# Editing a nanobody against a cyclophilin TM1367-like protein

The target is an archaeal cyclophilin TM1367-like domain-containing protein.

Target sequence: MGNRISFLIGNIEFEAELNDSDTANAVWLAAPFTSYTNIWGGEIYFEIPVKTRLENGRRIMTPGEIAYWPEGQALCIFFGPTPVGKGDKPVAISDVTPIGKVDGPIEILESVGDRTKVTVRIA

Starting nanobody (VHH), numbered sequentially along the chain: QVQLVESGGGLVQAGGSLRLSCTASGRTGSVRRMAWFRQAPGKEREFLATVRVDLGEDYYMDSVKGRFTISRDKGKNTVYLQMDSLKPEDTAVYYCTALAEGEDGVLYWGQGTQVTVSS

In silico complex, binder last:
């Protein structure tokens, strides 16, 4: 249905399904590209070669969601609570554009290292 | 800024062919990739095909592979979508897009051209 992308981070590989946002389509068309991870509690994020304005913005996420953070020009992958959140849901530092969702079990995301090369490709 | 103008849409009978054109103008030197999407009434936009401007590599969604061909005319900053063996389900507005690279990667959209395939 939607476009699929894959992430390779160290020896961890997983796929995601993108939604039909302008931002998701831009990410799809920008692949392949590489970046380096940052870890912020239950959020992995990394800079990407895509610049878009906020689209359907929100801060409260669900585990497995992928979003674009305009202030950081970054793709964010949420897998658990973040430092600014209360309770068990991930909360972004500021509004983000939801662009998709990780396919399959998200527990492997807890093993993703900081400052690790991430490769994004068309799946 | 990049401006995109699609043309070539229209009414065609099932089994027929159409060739869509998209011409880019403005700051086209930063355009890395061009692509075609479509949107049928009440549906989400669907990616169809893309070509890299510098390498000529193309990629197609399985649903159109073998029926649609993307190509470009390097001298005119124009990409084409040749659509053969058209079906009523190909009825949609067809959009050209261009991904401009610089440091920031901006995706531009055309206004669209209607394709209607009658049975």
């Amino acid at each position: 249905m939607g476009n699929r992308i894959s992430f390779l981070i160290g020896n961890i590989e997983f796929e995601a399904e993108l939604n039909d946002s302008d931002t998701a389509n831009a990410v799809w068309l920008a692949a392949p590209f590489t970046s380096y991870t940052n870890i912020w509690g239950g959020e992995i994020y990394f800079e990407i070669p895509v610049k878009t304005r906020l689209e359907n913005g929100r801060r409260i996420m669900t585990p497995g969601e992928i979003a674009y953070w305009p202030e950081g020009q970054a793709l964010c992958i949420f897998f658990g609570p973040t430092p600014v959140g209360k309770g068990d849901k991930p909360v972004a530092i500021s509004d983000v554009t939801p662009i998709g969702k990780v396919d399959g079990p998200i527990e492997i995301l807890e093993s993703v290292g900081d400052r690790t090369k991430v490769t994004v490709r068309i799946a | 800024q990049v401006q995109l103008v699609e043309s070539g849409g229209g009414l065609v009978q099932a089994g027929g062919s159409l060739r869509l054109s998209c011409t880019a103008s403005g700051r086209t030197g930063s355009v890395r990739r061009m692509a075609w999407f479509r949107q049928a009434p009440g549906k989400e936009r669907e990616f169809l095909a893309t070509v890299r401007v510098d390498l000529g590599e193309d990629y197609y969604m399985d649903s159109v592979k073998g029926r649609f061909t993307i190509s470009r005319d390097k001298g005119k900053n124009t990409v084409y979508l040749q659509m053969d063996s058209l079906k009523p389900e190909d009825t949609a507005v067809y959009y050209c897009t261009a991904l401009a690279e610089g440091e920031d990667g901006v995706l531009y959209w055309g206004q669209g051209t209607q394709v209607t395939v009658s049975s």

All structures and binding effects described here are computed predictions, not laboratory measurements.

## The CDR3 flanks and the target's helical face

Q: How does T97Y, at the base of the binder's CDR3, compare with the starting design, our first reference?

A: It ranks far worse. Binder Thr97 only grazes target Leu29, and with tyrosine there the model cannot place the nanobody with confidence. Several other binder side chains already surround Leu29, so a large ring may have no room.

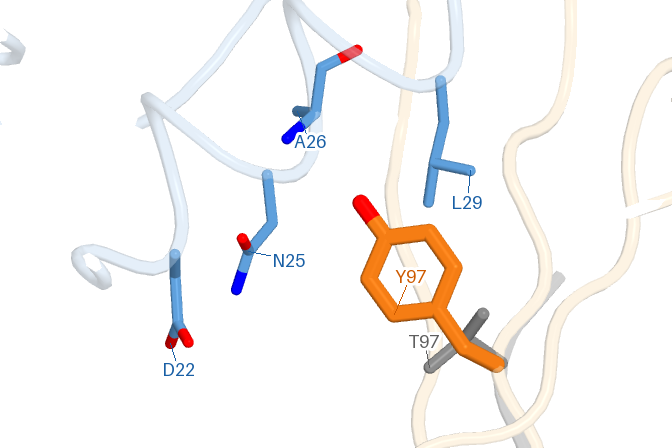
The T97Y site beside target Asp22, Asn25, Ala26 and Leu29, with the old side chain in gray, the new one in orange and the target's residues in blue. Throughout, dashed lines are the polar contacts of just the one model drawn; the text goes by what most predictions agree on, which may be fewer bonds.

Q: What does L107F do, toward the other end of CDR3?

A: It brings a large predicted loss. Binder Leu107 rests against Asn25, Ala26 and Leu29 on a target helix, whereas the phenylalanine candidate has no reliable bound arrangement. Both residues are hydrophobic, which suggests that size and shape matter here too.

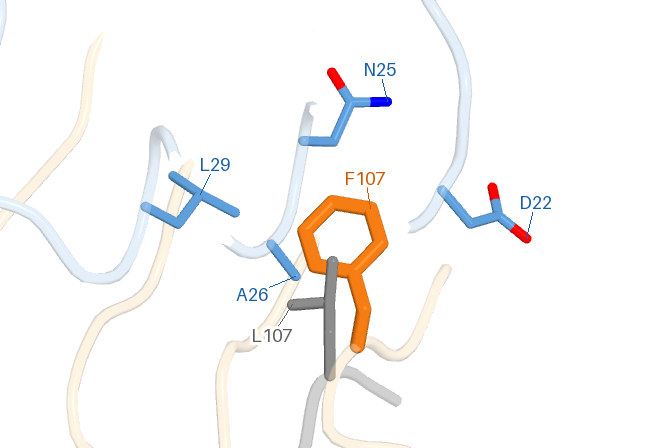
L107F near target Asp22, Asn25, Ala26 and Leu29.

## CDR2 and CDR1

Q: What happens when Y59W exchanges one aromatic for another in CDR2?

A: The candidate ranks worse. Binder Tyr59 lies against target Trp28 and Ile122. Tryptophan's double ring may fit that surface less well, but its pose is too uncertain to tell.

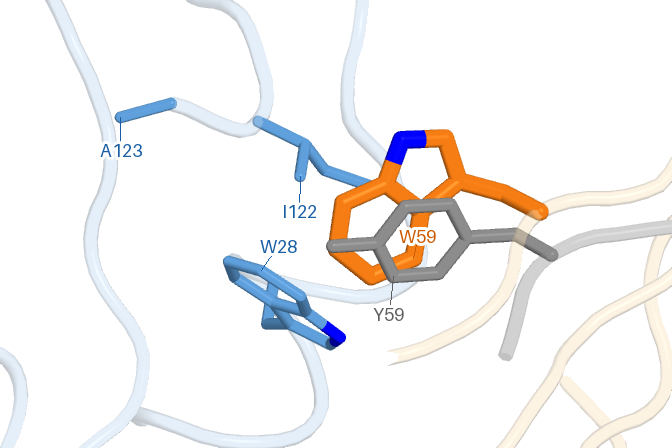
Y59W beside target Trp28, Ile122 and Ala123.

Q: And R32Y, in CDR1?

A: This is a predicted gain, and the candidate becomes the reference. Binder Arg32 just brushes target Ala30, while Tyr32 brushes both Ala30 and Pro49. An uncharged ring may suit those nonpolar neighbours better than arginine does. However, binder Asp104 also loses its backbone hydrogen bond with target Lys51, so the contacts explain little of the gain.

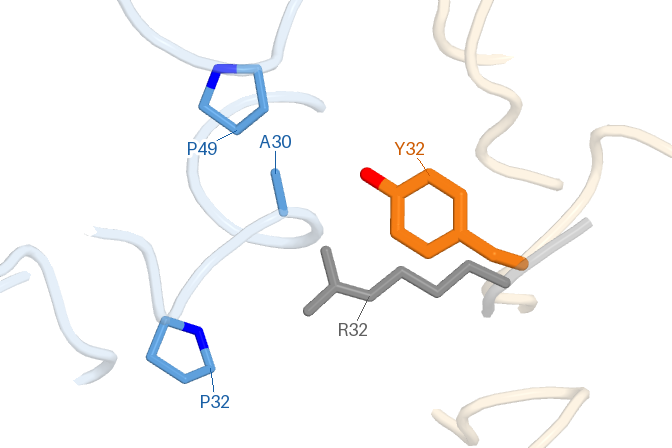
R32Y with target Ala30, Pro32 and Pro49.

## CDR3 along the target's loop and helices

Q: What comes of adding a side chain in CDR3 with G105L?

A: The candidate ranks far better and takes over as the reference, keeping R32Y. In the previous reference, binder Gly105 makes only slight contact with target Lys51. Leu105 nestles against target Ala30, Pro49 and Val50, and its backbone hydrogen-bonds to the backbones of Pro49 and Lys51. Next door, binder Asp104 now leans on Lys51 and hydrogen-bonds to target Gln73.

Leucine probably covers a nonpolar patch that glycine leaves bare, and it may also steady the loop for backbone pairing.

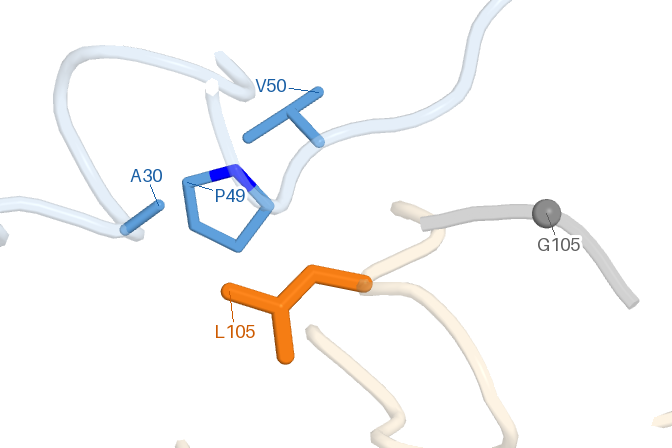
G105L near target Ala30, Pro49 and Val50, with the old binder laid onto the new pose.

Q: L107I swaps a CDR3 leucine for its isomer. How does that fare?

A: It ranks worse. Binder Ile107 keeps leucine's contacts with target Asn25 and Ala26 but gives up Leu29. Isoleucine branches closer to the backbone, so the same atoms apparently reach less of the helix.

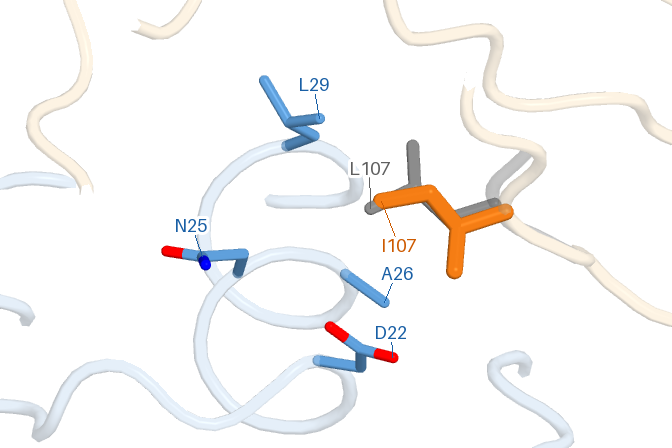
L107I alongside target Asp22, Asn25, Ala26 and Leu29.

## Neighbouring positions in CDR1

Q: What is the effect of one more carbon in CDR1, through V31I?

A: The ranking is about the same, and the reference keeps valine. Neither residue at binder position 31 is in lasting contact with the target, so the extra carbon presumably has nothing to engage.

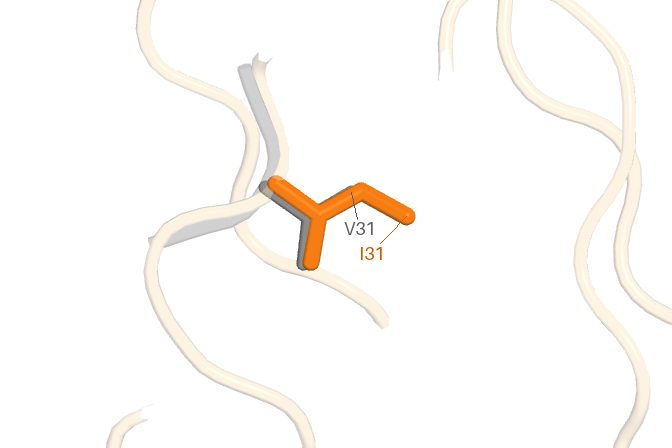
V31I, with no target residue close enough to be drawn.

Q: What about R33V, two residues along?

A: The predicted loss is large. Binder Arg33 both lies against target Leu29 and hydrogen-bonds to its backbone. Valine is short and has no side-chain donor, and it retains only a glancing contact. A new hydrogen bond from binder Arg52 to the backbone of target Ala31 evidently does not compensate. Arginine seems to suit this spot because it combines a long nonpolar stem with a polar tip.

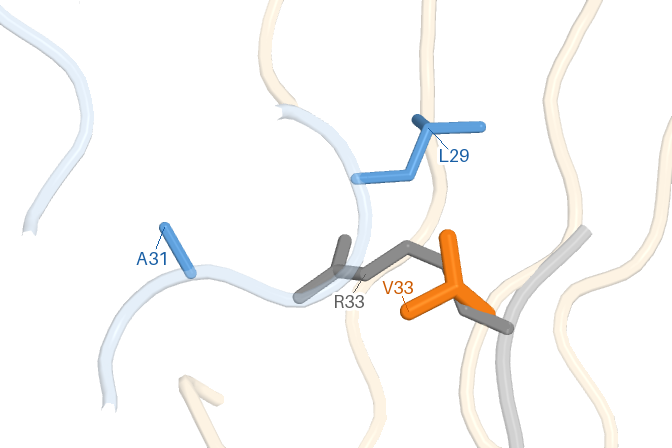
R33V next to target Leu29 and Ala31.

## Side chain and backbone in CDR3

Q: Where does L107K, which puts a positive charge in CDR3, rank?

A: Far worse than the reference. Binder Leu107 covers target Asn25, Ala26 and Leu29, but lysine leaves the model unsure how the proteins meet. Although target Asp22 is nearby, the site itself is uncharged, and burying an ammonium group there would probably be costly.

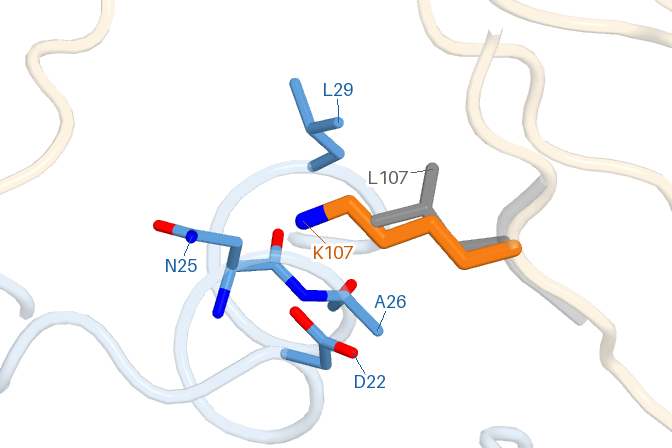
L107K near target Asp22, Asn25, Ala26 and Leu29, with the variant laid onto the earlier design's pose.

Q: How does L107F do now that the reference carries R32Y+G105L?

A: Again the result is a large predicted loss. Leucine's fit against target Asn25, Ala26 and Leu29 gives way to a complex that cannot be modelled dependably. Taken together, the phenylalanine, isoleucine and lysine candidates suggest that binder position 107 needs leucine's particular shape as well as its nonpolar character.

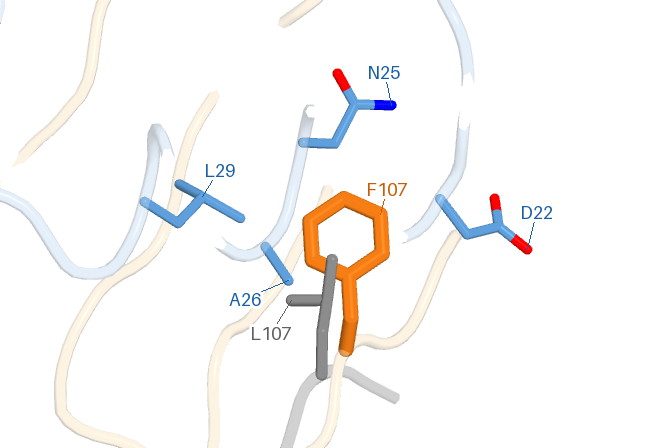
L107F in the updated binder, near target Asp22, Asn25, Ala26 and Leu29.

Q: What follows from placing a proline in CDR3 with L105P?

A: This candidate ranks far worse. Leu105's contacts with target Ala30, Pro49 and Val50 disappear, along with its backbone hydrogen bonds to Pro49 and Lys51. Binder Pro105 merely skims target Arg53.

The change spreads: binder Asp104 lets go of Lys51 and Gln73, and binder Leu107 of Leu29. Binder Arg33 gains a hydrogen bond to the backbone of target Ala31 and binder Leu99 meets target Ala26, apparently too little in return. Proline has no backbone NH and restricts the chain's angles, which likely prevents the two loops from pairing.

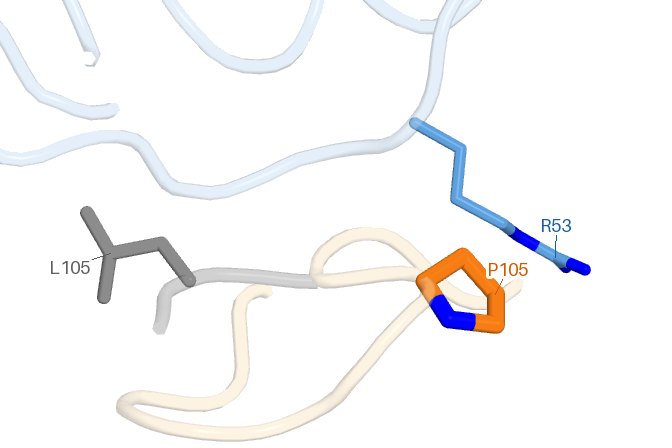
L105P near target Arg53, with the old binder laid onto the new pose.

Q: What if D104G removes the side chain just before that position?

A: The candidate ranks better and is the new reference, carrying R32Y+D104G+G105L. Binder Asp104 lay against target Lys51 and hydrogen-bonded to Gln73, whereas Gly104 only lightly touches Pro49 and Lys51. Binder Leu105 also loses its contact with target Val50.

These contacts do not account for the gain. Glycine may let the loop turn with less strain, or spare it the cost of partly burying a charge.

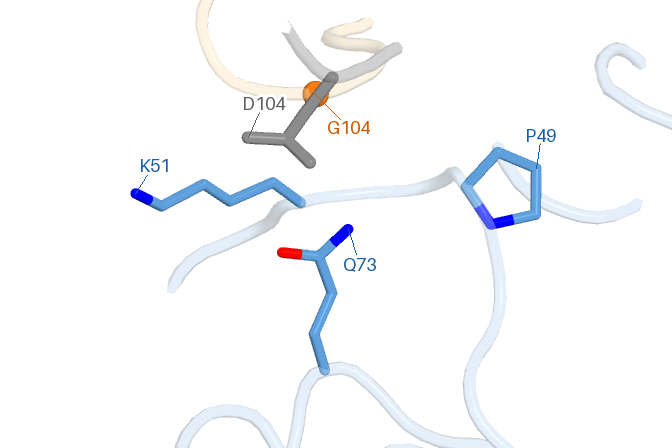
D104G with target Pro49, Lys51 and Gln73.

Q: How is a ring received at binder position 105, with L105F?

A: The ranking is essentially unchanged, so leucine stays. Phe105 preserves the contacts with target Ala30 and Pro49 and the backbone hydrogen bonds to Pro49 and Lys51. It also reaches target Val50, and binder Leu99 picks up target Ala26, with no clear predicted benefit. This site seems to accept either large hydrophobic residue as long as the backbone can pair.

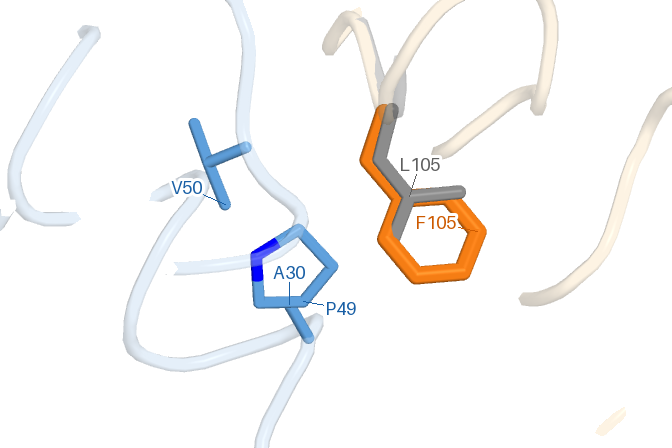
L105F beside target Ala30, Pro49 and Val50.

## Charged positions in CDR2 and CDR3

Q: What does R52K, one positive residue for another in CDR2, change?

A: It ranks about level with the reference and is not kept. Neither binder Arg52 nor Lys52 holds a steady contact with the target, which fits the lack of effect.

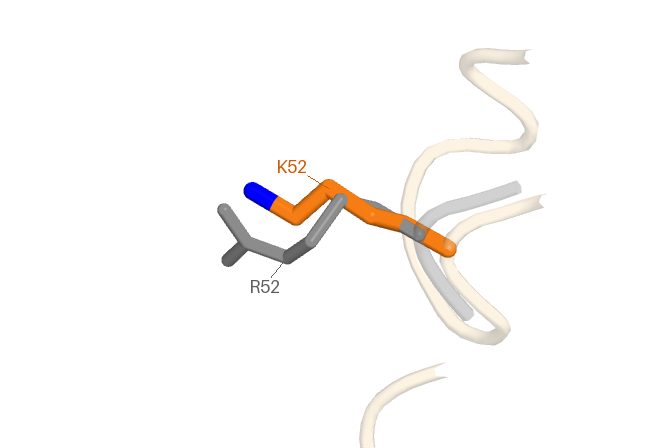
R52K, with no target residue near enough to be shown.

Q: And E103L, which makes an acidic CDR3 residue hydrophobic?

A: There is no clear predicted gain or loss, and glutamate stays. Binder Glu103 and Leu103 each make only marginal contact with target Lys51. The position is probably too exposed for either charge or hydrophobicity to count for much.

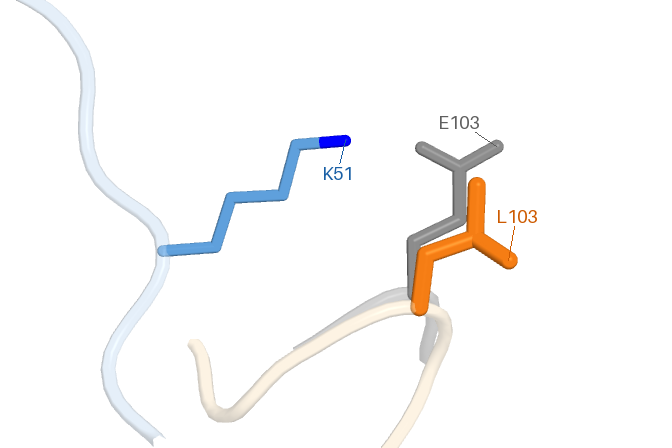
E103L near target Lys51.

## What the target favors

The best design overall is R32Y+D104G+G105L. It ranks far better than the start, and its interface is predicted with confidence.

Final sequence: QVQLVESGGGLVQAGGSLRLSCTASGRTGSVYRMAWFRQAPGKEREFLATVRVDLGEDYYMDSVKGRFTISRDKGKNTVYLQMDSLKPEDTAVYYCTALAEGEGLVLYWGQGTQVTVSS

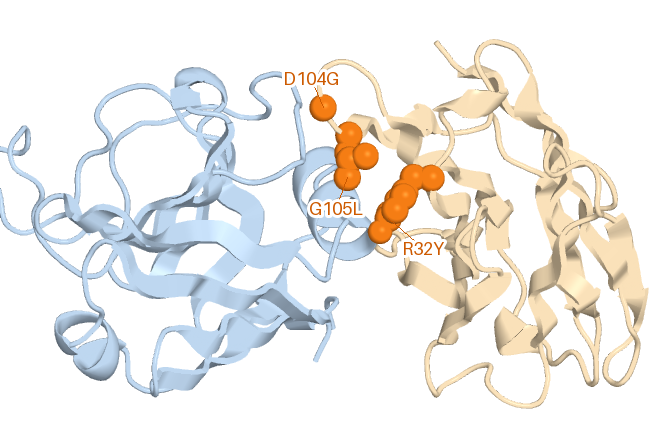
The whole final complex, with the target in pale blue, the binder in pale orange and the side chains that differ from the start as orange spheres.

The predictions favor a close, largely nonpolar fit around target Leu29, supplied by binder Arg33, Ala35, Phe37, Phe47, Leu99 and Leu107. Beside it, binder Tyr59 meets target Trp28 and Ile122, and binder Trp109 meets target Asn25. At the acidic edge, binder Arg45 forms salt bridges with target Asp20 and Asp22, though no candidate tests that pairing.

Among the residues tried, the predictions prefer arginine at binder position 33, tyrosine at 59 and leucine at 107. Position 105 does best with leucine or phenylalanine, covering target Ala30 and Pro49 while its backbone pairs with Pro49 and Lys51. Tyrosine at 32 and glycine at 104 are also favored, for less certain reasons, while the edits at 31, 52 and 103 make little difference.

The choices to avoid, on these predictions, are larger rings at binder positions 59 and 97, valine at 33, glycine or proline at 105, and phenylalanine, isoleucine or lysine at 107.